Designing a minibinder against bleomycin resistance protein

The chemical problem at this site was a surface of mixed character. Lysines and other polar residues lay among aromatic and aliphatic side chains, across helices and loops, so a binder had to cover nonpolar patches while accommodating the charges beside them. The target was bleomycin resistance protein, and the starting binder was a 90-residue miniprotein. All structures and outcomes described here came from computational prediction, and none from experiment.

Target sequence: MKFNKLVPELSVSDIDKSIGFYTKILGFKTEYRREESKFIFLSLQGSQIMLEEINGHWETGKLEYPLGRGINFQIEVDDVNKIVESLKKHNYPMKIMPSDNWYRKGKKLLGCREFLVMDPDGYLLRFSQNLGTRTLAGSSKTEHPASKNQS

Starting binder sequence: MSDLDFSNLSDDELASQNPLFQKKELKEVKKLAKKMSLEEFLAFARKRVEAQVRENNAGESEEAIQEIIEFQNEFTDFFGKRLYAAYLKQ

Backbone model:
């Protein structure tokens, strides 16, 4: 396994509940653990995160729910709907339902299908599926065909 | 752990962050929490979650449904304890 250059580490209130959420509901894989320090390294389709149970080492002030205020983690996946189906199966709410959004970047529109969910400690996860691009200039003015990868 | 609590969350925040109850239910759930012990409240929450799991997994085998329920009971207790404690502070 190759480690990413940036791997966030999230302090969590109950490592076992977080492991259950990330692995059984979201489909993250366990890369390795250090049980004695209540630590786990997780991956999903190239994204990597670490979880460690709160122990005082990383605290810069009083921790209050929801944790991770002001941050979201964008996690790109091949198929957002598979995670949405698992959340529904497990009766776990989403913060924002899936939607398709098209963002301008220069002369292109970038498409993504996203939803937002909070983990058990309130960390905000933004799952996104790349829907490809549309060009605003240089295309035939009639249409930009839908990608064959659209659901 | 009891050092994270929900006491200052709005109903919208609670609804988006717990698997137990919908936003429209939270006013009544708060009233019930103030009349129940923690054990009674968790039992109430577990019954609600089981009904929701069965509805969302109609067509799955009973064994598959029971595995989901068993897994979800851990989350029910986790979120239920925090919700209960928050409502008693109010």
């Amino acid at each position: 396994m190759k480690f990413n250059k940036l791997v966030p580490e999230l302090s969590v209130s109950d490592i076992d509940k977080s492991i259950g959420f990330y692995t059984k509901i979201l489909g993250f894989k366990t890369e390795y653990r250090r049980e004695e320090s209540k630590f786990i390294f997780l991956s999903l389709q190239g994204s990597q995160i670490m979880l460690e149970e709160i122990n005082g080492h990383w605290e810069t002030g009083k921790l209050e729910y929801p944790l991770g205020r002001g941050i979201n983690f964008q996690i790109e996946v091949d198929d957002v709907n598979k995670i949405v189906e698992s959340l529904k199966k497990h009766n776990y709410p989403m913060k924002i339902m899936p939607s398709d959004n098209w963002y301008r970047k220069g002369k292109k529109l970038l498409g993504c299908r996203e939803f937002l969910v909070m983990d058990p400690d309130g960390y905000l996860l933004r799952f996104s599926q790349n829907l490809g691009t549309r060009t605003l200039a240089g295309s035939s003015k009639t249409e930009h065909p839908a990608s064959k990868n659209q659901s | 752990m009891s050092d994270l609590d929900f006491s200052n969350l709005s109903d919208d925040e609670l609804a988006s962050q717990n698997p137990l109850f919908q936003k429209k239910e939270l006013k009544e759930v708060k009233k019930l929490a103030k009349k129940m012990s923690l054990e009674e409240f968790l039992a109430f929450a577990r019954k609600r979650v089981e009904a929701q799991v069965r509805e969302n997994n109609a067509g799955e085998s009973e064994e598959a449904i029971q595995e989901i329920i068993e897994f979800q009971n851990e989350f029910t207790d986790f979120f239920g304890k925090r919700l209960y404690a928050a409502y008693l502070k109010q």

At the start, the binder's fourth helix lay against the target's Lys17 to Ile25 stretch, His90 and Pro120. Its third helix reached target residues Lys88 to Asn91, and its N-terminal loop covered target Tyr65. Each design was made from, and compared with, the best one so far, called the template.

The first design, Q52L/N56G/E74N, was predicted to bind more weakly than the starting template. In the third helix, binder Gln52 and Asn56 had both hydrogen-bonded to target Asn91, and Asn56 also to the backbone of target Lys88. Leucine kept only a packing contact and glycine kept none, while Asn74 still touched target Lys17. The lost hydrogen bonds were a plausible cause, though the mutations were not tested separately.

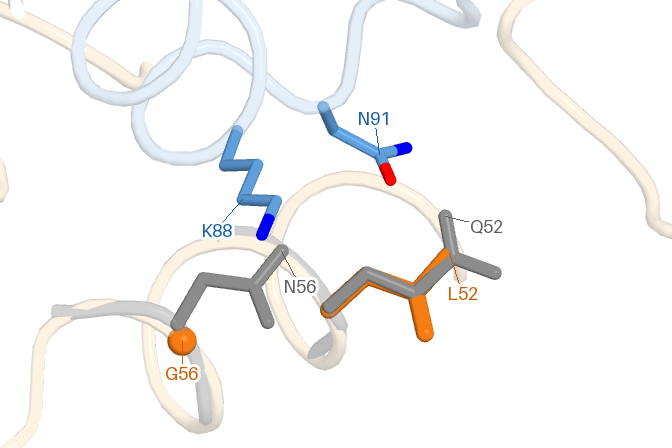
Q52L and N56G near target Lys88 and Asn91, with old side chains gray, new ones orange and target residues blue. Here and below, any dashes link polar atoms that lie close in one sampled model; only those that persist from model to model count as bonds in the text.

F78W, in the fourth helix, ranked lower. Tryptophan met the same target residues as phenylalanine had, Asp14, Lys17 and Pro120, and binder Ser2 gained a contact with target Ile54. However, binder Phe79 lost target Tyr92 and Pro120, and binder Arg82 lost its hydrogen bond to target Ser13. The larger ring may have displaced its neighbors.

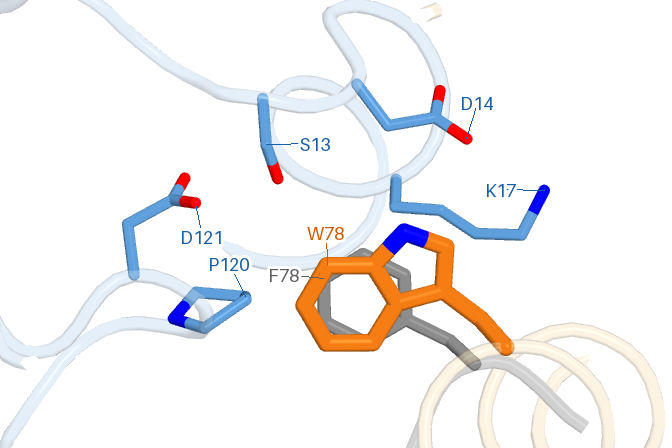
F78W among target Ser13, Asp14, Lys17 and Pro120.

With F78R, the ranking fell much further below the template. The binder could not be placed reliably, so there were no new contacts to read. Arginine might have paired with target Asp14, but it would also have brought a positive charge toward target Lys17 and removed a ring from Pro120.

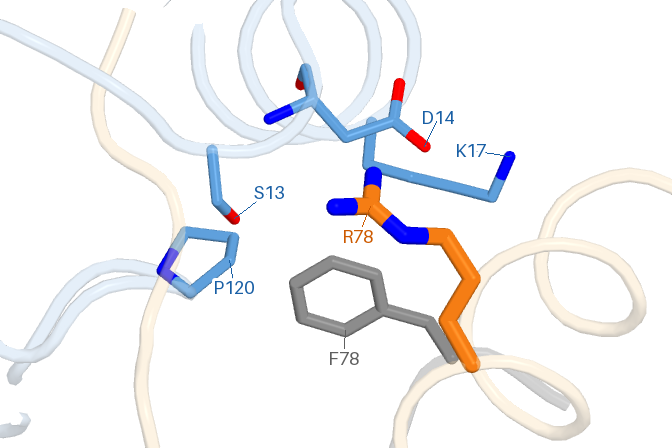
F78R overlaid on the earlier pose, beside target Asp14, Lys17 and Pro120.

Q17F was predicted to bind more tightly and became the template. In a binder loop, Gln17 had hydrogen-bonded to target Tyr65 and touched Met118. Phenylalanine gave up Tyr65 but lay across target Met118, Pro120, Asp121 and Gly122, where the methionine and proline probably suited a flat nonpolar ring. Target Tyr65 found new hydrogen-bond partners in binder Asn8, through its backbone, and binder Arg82, which left target Ser13.

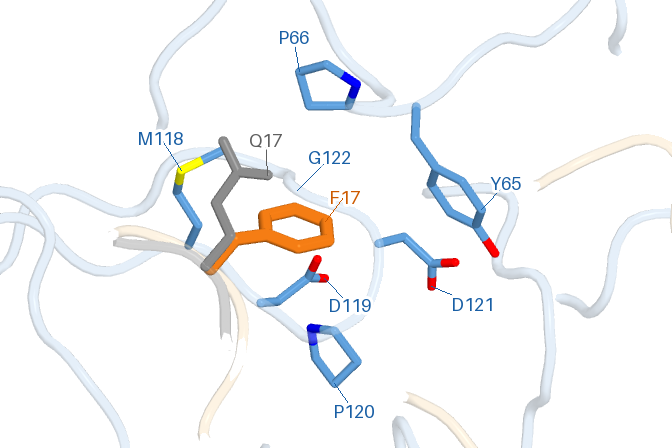
Q17F with target Tyr65 and the stretch from Met118 to Gly122.

N56D/E74D/F75K ranked far lower, and no dependable complex emerged. Binder Phe75 had rested against target Lys17, Phe21 and Ile25, so lysine would have put a charge on a largely nonpolar patch. Asp56 also lacked the amide that could donate a hydrogen bond to the target Lys88 backbone. Either could have mattered, as could the shorter Asp74.

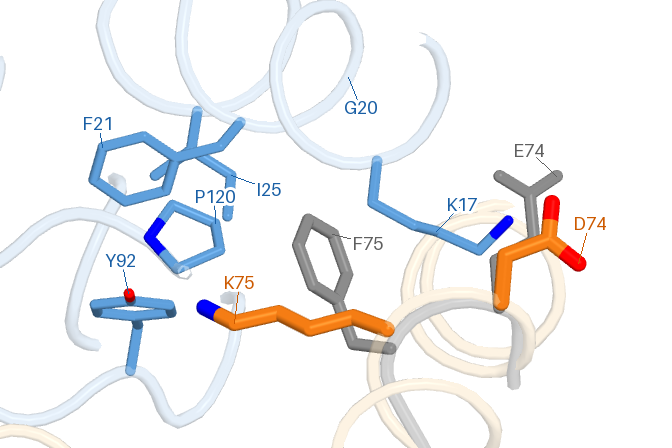
F75K and E74D superimposed on the earlier pose, near target Lys17, Phe21 and Ile25.

For S16D/N18V/F71E, predicted binding was much weaker. Binder Asp16 formed a salt bridge with target Lys95, and Val18 lost a marginal contact with target Pro93. Binder Glu71 made a salt bridge to target Lys24 and a hydrogen bond to His90, but left Gly20 and Ile25, which the phenylalanine had covered. Hydrogen bonds from binder Pro19 and Asn56 to target Asn91 also disappeared. The new ion pairs apparently could not repay these losses.

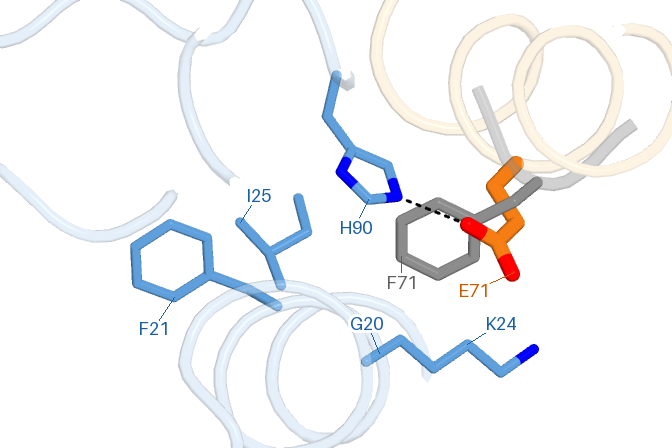
F71E among target Gly20, Lys24, Ile25 and His90.

L4F/D5F/E60F also ranked far below the template, with its position on the target unresolved. All three mutations were in binder loops. Leu4 had nestled against target Leu63, Glu64 and Tyr65, whereas Asp5 and Glu60 only grazed target Tyr65 and Lys89, respectively. Replacing peripheral acids with rings may have exposed nonpolar surface without offering it a partner.

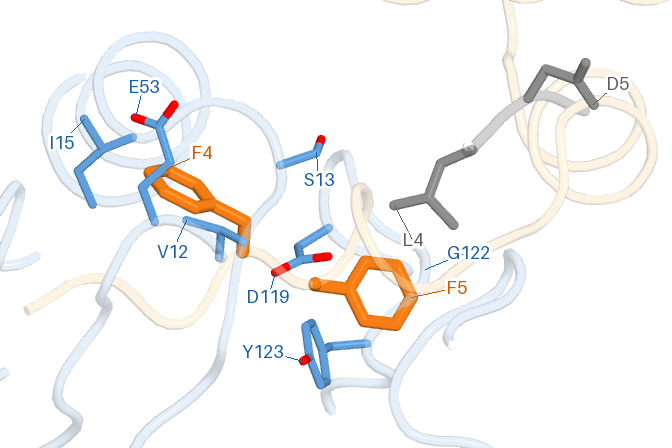
L4F and D5F placed on the earlier pose, near target Val12, Ser13, Ile15 and Tyr123.

K24E left the ranking essentially unchanged and was not kept. This position in the binder's second helix had no lasting contact with the target as either lysine or glutamate, which probably explained why reversing its charge mattered so little. Binder Phe17 lost touch with target Asp121 at no evident cost.

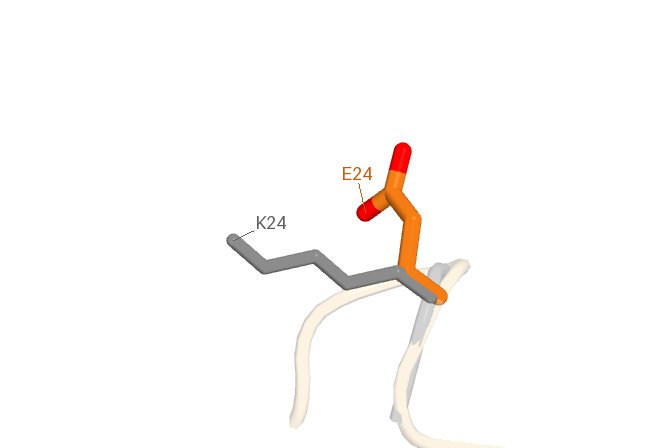
K24E on the binder, with no target residue near enough to draw.

F17V/Q72N/F78W was predicted to bind far more weakly, and its docking was uncertain. Valine had less reach than the ring that had spanned target Met118 to Gly122, and asparagine shortened the side chain that had hydrogen-bonded to the target His90 backbone. F78W had already ranked lower alone, but the individual shares of this loss were unknown.

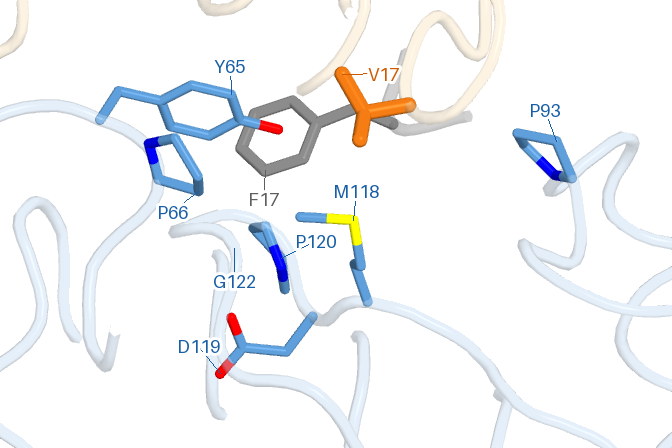
F17V near target Tyr65, Met118, Pro120 and Gly122.

The single mutation F75I ranked lower. Where phenylalanine had reached target Lys17, Phe21 and Ile25, isoleucine merely brushed Lys17, and binder Asn56 lost its hydrogen bond to target Asn91. Being hydrophobic was apparently not enough here, and the patch seemed to need the length and broad face of phenylalanine.

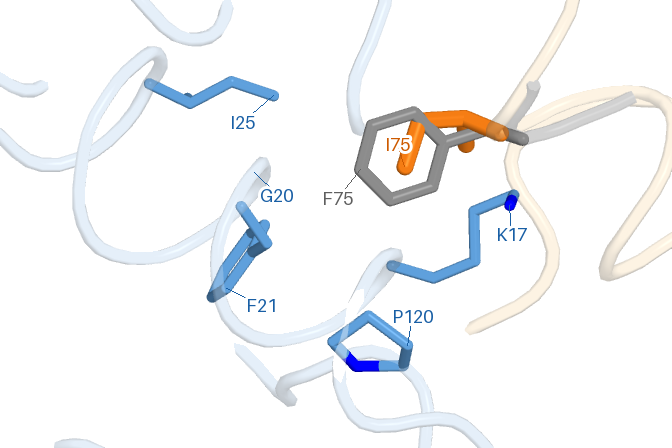
F75I facing target Lys17, Phe21 and Ile25.

L9N/Q72E/R82Y produced a steep drop in rank and no trustworthy binding geometry. Binder Leu9 and Arg82 had both contacted target Tyr65, so that ring's surroundings changed at two points. Glu72, unlike glutamine, would not normally donate a hydrogen bond to the target His90 backbone. The causes could not be separated.

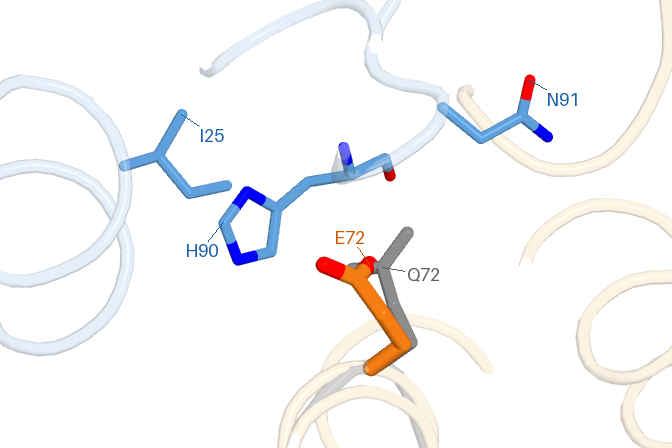
Q72E beside target Ile25, His90 and Asn91.

F79Y was predicted to bind more weakly. Tyrosine kept the contact with target Pro120 but lost Tyr92, and the hydrogen bond from binder Asn8 to the target Tyr65 backbone vanished. The added hydroxyl found no hydrogen-bond partner on the target and may have shifted the ring.

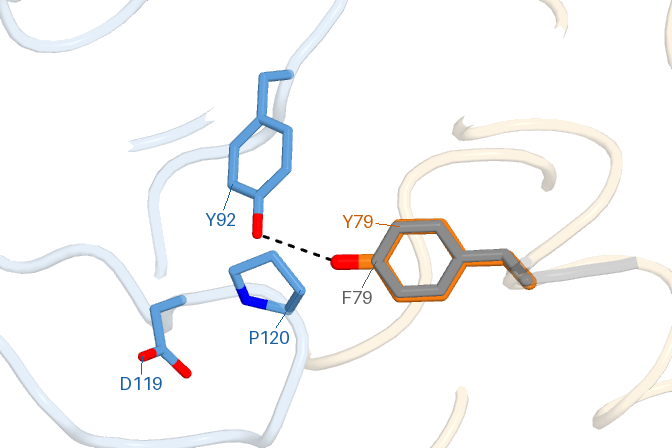
F79Y with target Tyr92, Asp119 and Pro120.

F6W/I68Q/F75H ranked much lower. Binder Trp6 stayed on target Tyr65, and Gln68 exchanged packing against target His90 for a hydrogen bond. Binder His75 retained target Phe21 but lost Lys17 and Ile25, while binder Phe17 slipped off target Asp121 and Gly122. The smaller, more polar ring at position 75 was a likely contributor, given the isoleucine result, but was not isolated.

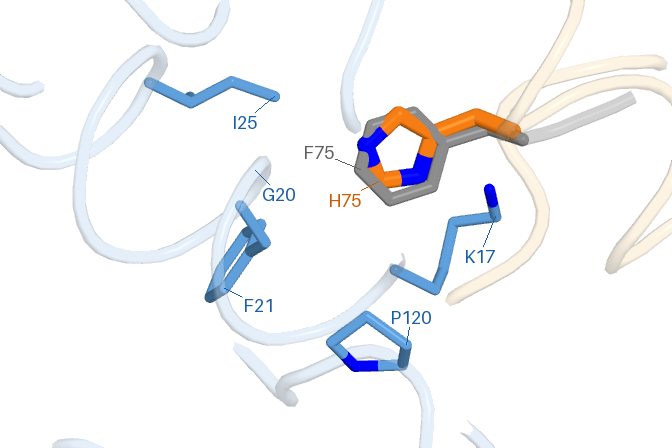
F75H near target Lys17, Phe21 and Ile25.

S16D on its own ranked about level with the template, which was retained. In the binder's first helix, aspartate added a salt bridge to target Lys95, which serine had simply touched, and a contact with target Met118. Surface ion pairs often gain little over their interactions with water. This result suggested that the earlier S16D/N18V/F71E loss arose from the other two mutations.

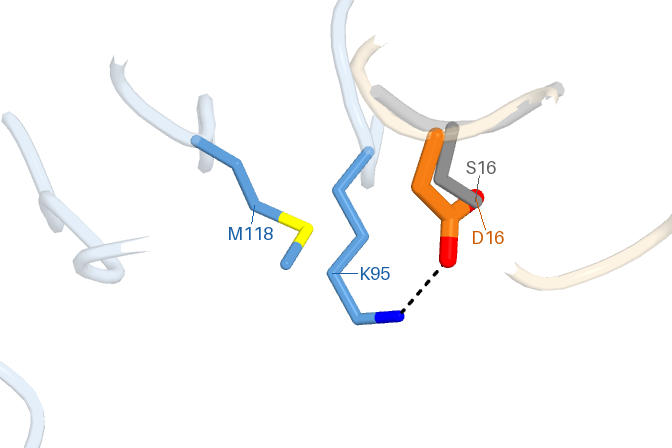
S16D beside target Lys95 and Met118.

N8H/I68V/Q72M was predicted to bind more tightly and became the new template. Binder His8 gave up the hydrogen bond to the target Tyr65 backbone, and Met72 gave up the one to the target His90 backbone while still lying against that residue. Binder Val68 touched target Lys89 as well as His90, and binder Phe75 gained target Gly20, although binder Phe17 lost target Asp121 and Gly122. A better nonpolar fit around His90 was possible, but the contacts did not clearly explain the gain or single out one mutation.

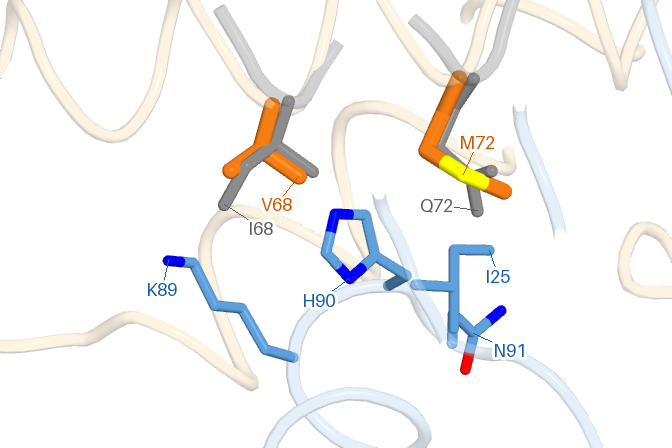
Q72M and I68V around target Ile25, Lys89, His90 and Asn91.

F71E/M72Q/E74F ranked far lower. Binder Gln72 restored the hydrogen bond to the target His90 backbone, and Phe74 spread over target Asp16, Lys17 and Gly20. Binder Glu71 hydrogen-bonded to target His90 but again abandoned Gly20 and Ile25. Binder Phe17 also lost target Pro120, and binder Asn56 its bond to target Asn91. Both designs containing F71E fell sharply, which cast suspicion on it, although it was never tested alone.

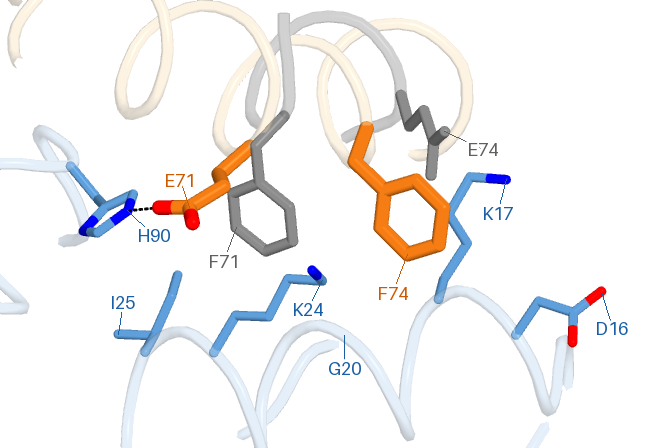
F71E and E74F near target Asp16, Lys17, Gly20, Lys24 and His90.

The best design overall carried N8H/Q17F/I68V/Q72M. It ranked far higher than the start, and its interface was predicted with confidence.

Final binder sequence: MSDLDFSHLSDDELASFNPLFQKKELKEVKKLAKKMSLEEFLAFARKRVEAQVRENNAGESEEAIQEVIEFMNEFTDFFGKRLYAAYLKQ

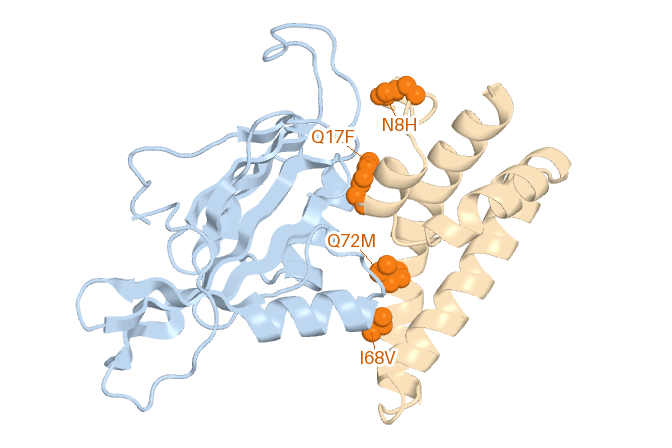
The final complex, with the target pale blue, the binder pale orange and the mutated side chains as orange spheres.

The predictions favored a row of phenylalanines on the binder's fourth helix: Phe71 over target Gly20, Lys24, Ile25 and His90, Phe75 against Lys17 and Phe21, Phe78 against Asp14 and Lys17, and Phe79 on Pro120. They also favored a phenylalanine at binder position 17, covering target Met118 and Pro120. The best design placed nonpolar Val68 and Met72 beside target His90, and surrounded target Tyr65 with binder Leu4, Phe6, Leu9 and a hydrogen-bonding Arg82. Its binder amides Asn56 and Asn57, together with the Pro19 backbone, supplied hydrogen bonds to target Lys88, Lys89 and Asn91.

The changes to avoid, by these predictions, were charges in the phenylalanine row, a smaller side chain at binder position 75, tryptophan at 78 and tyrosine at 79, with the evidence at 71 resting only on combined mutations. An added salt bridge to target Lys95 brought no clear benefit. Well-fitted nonpolar side chains, supported by neutral hydrogen bonds, were what the models preferred on this surface.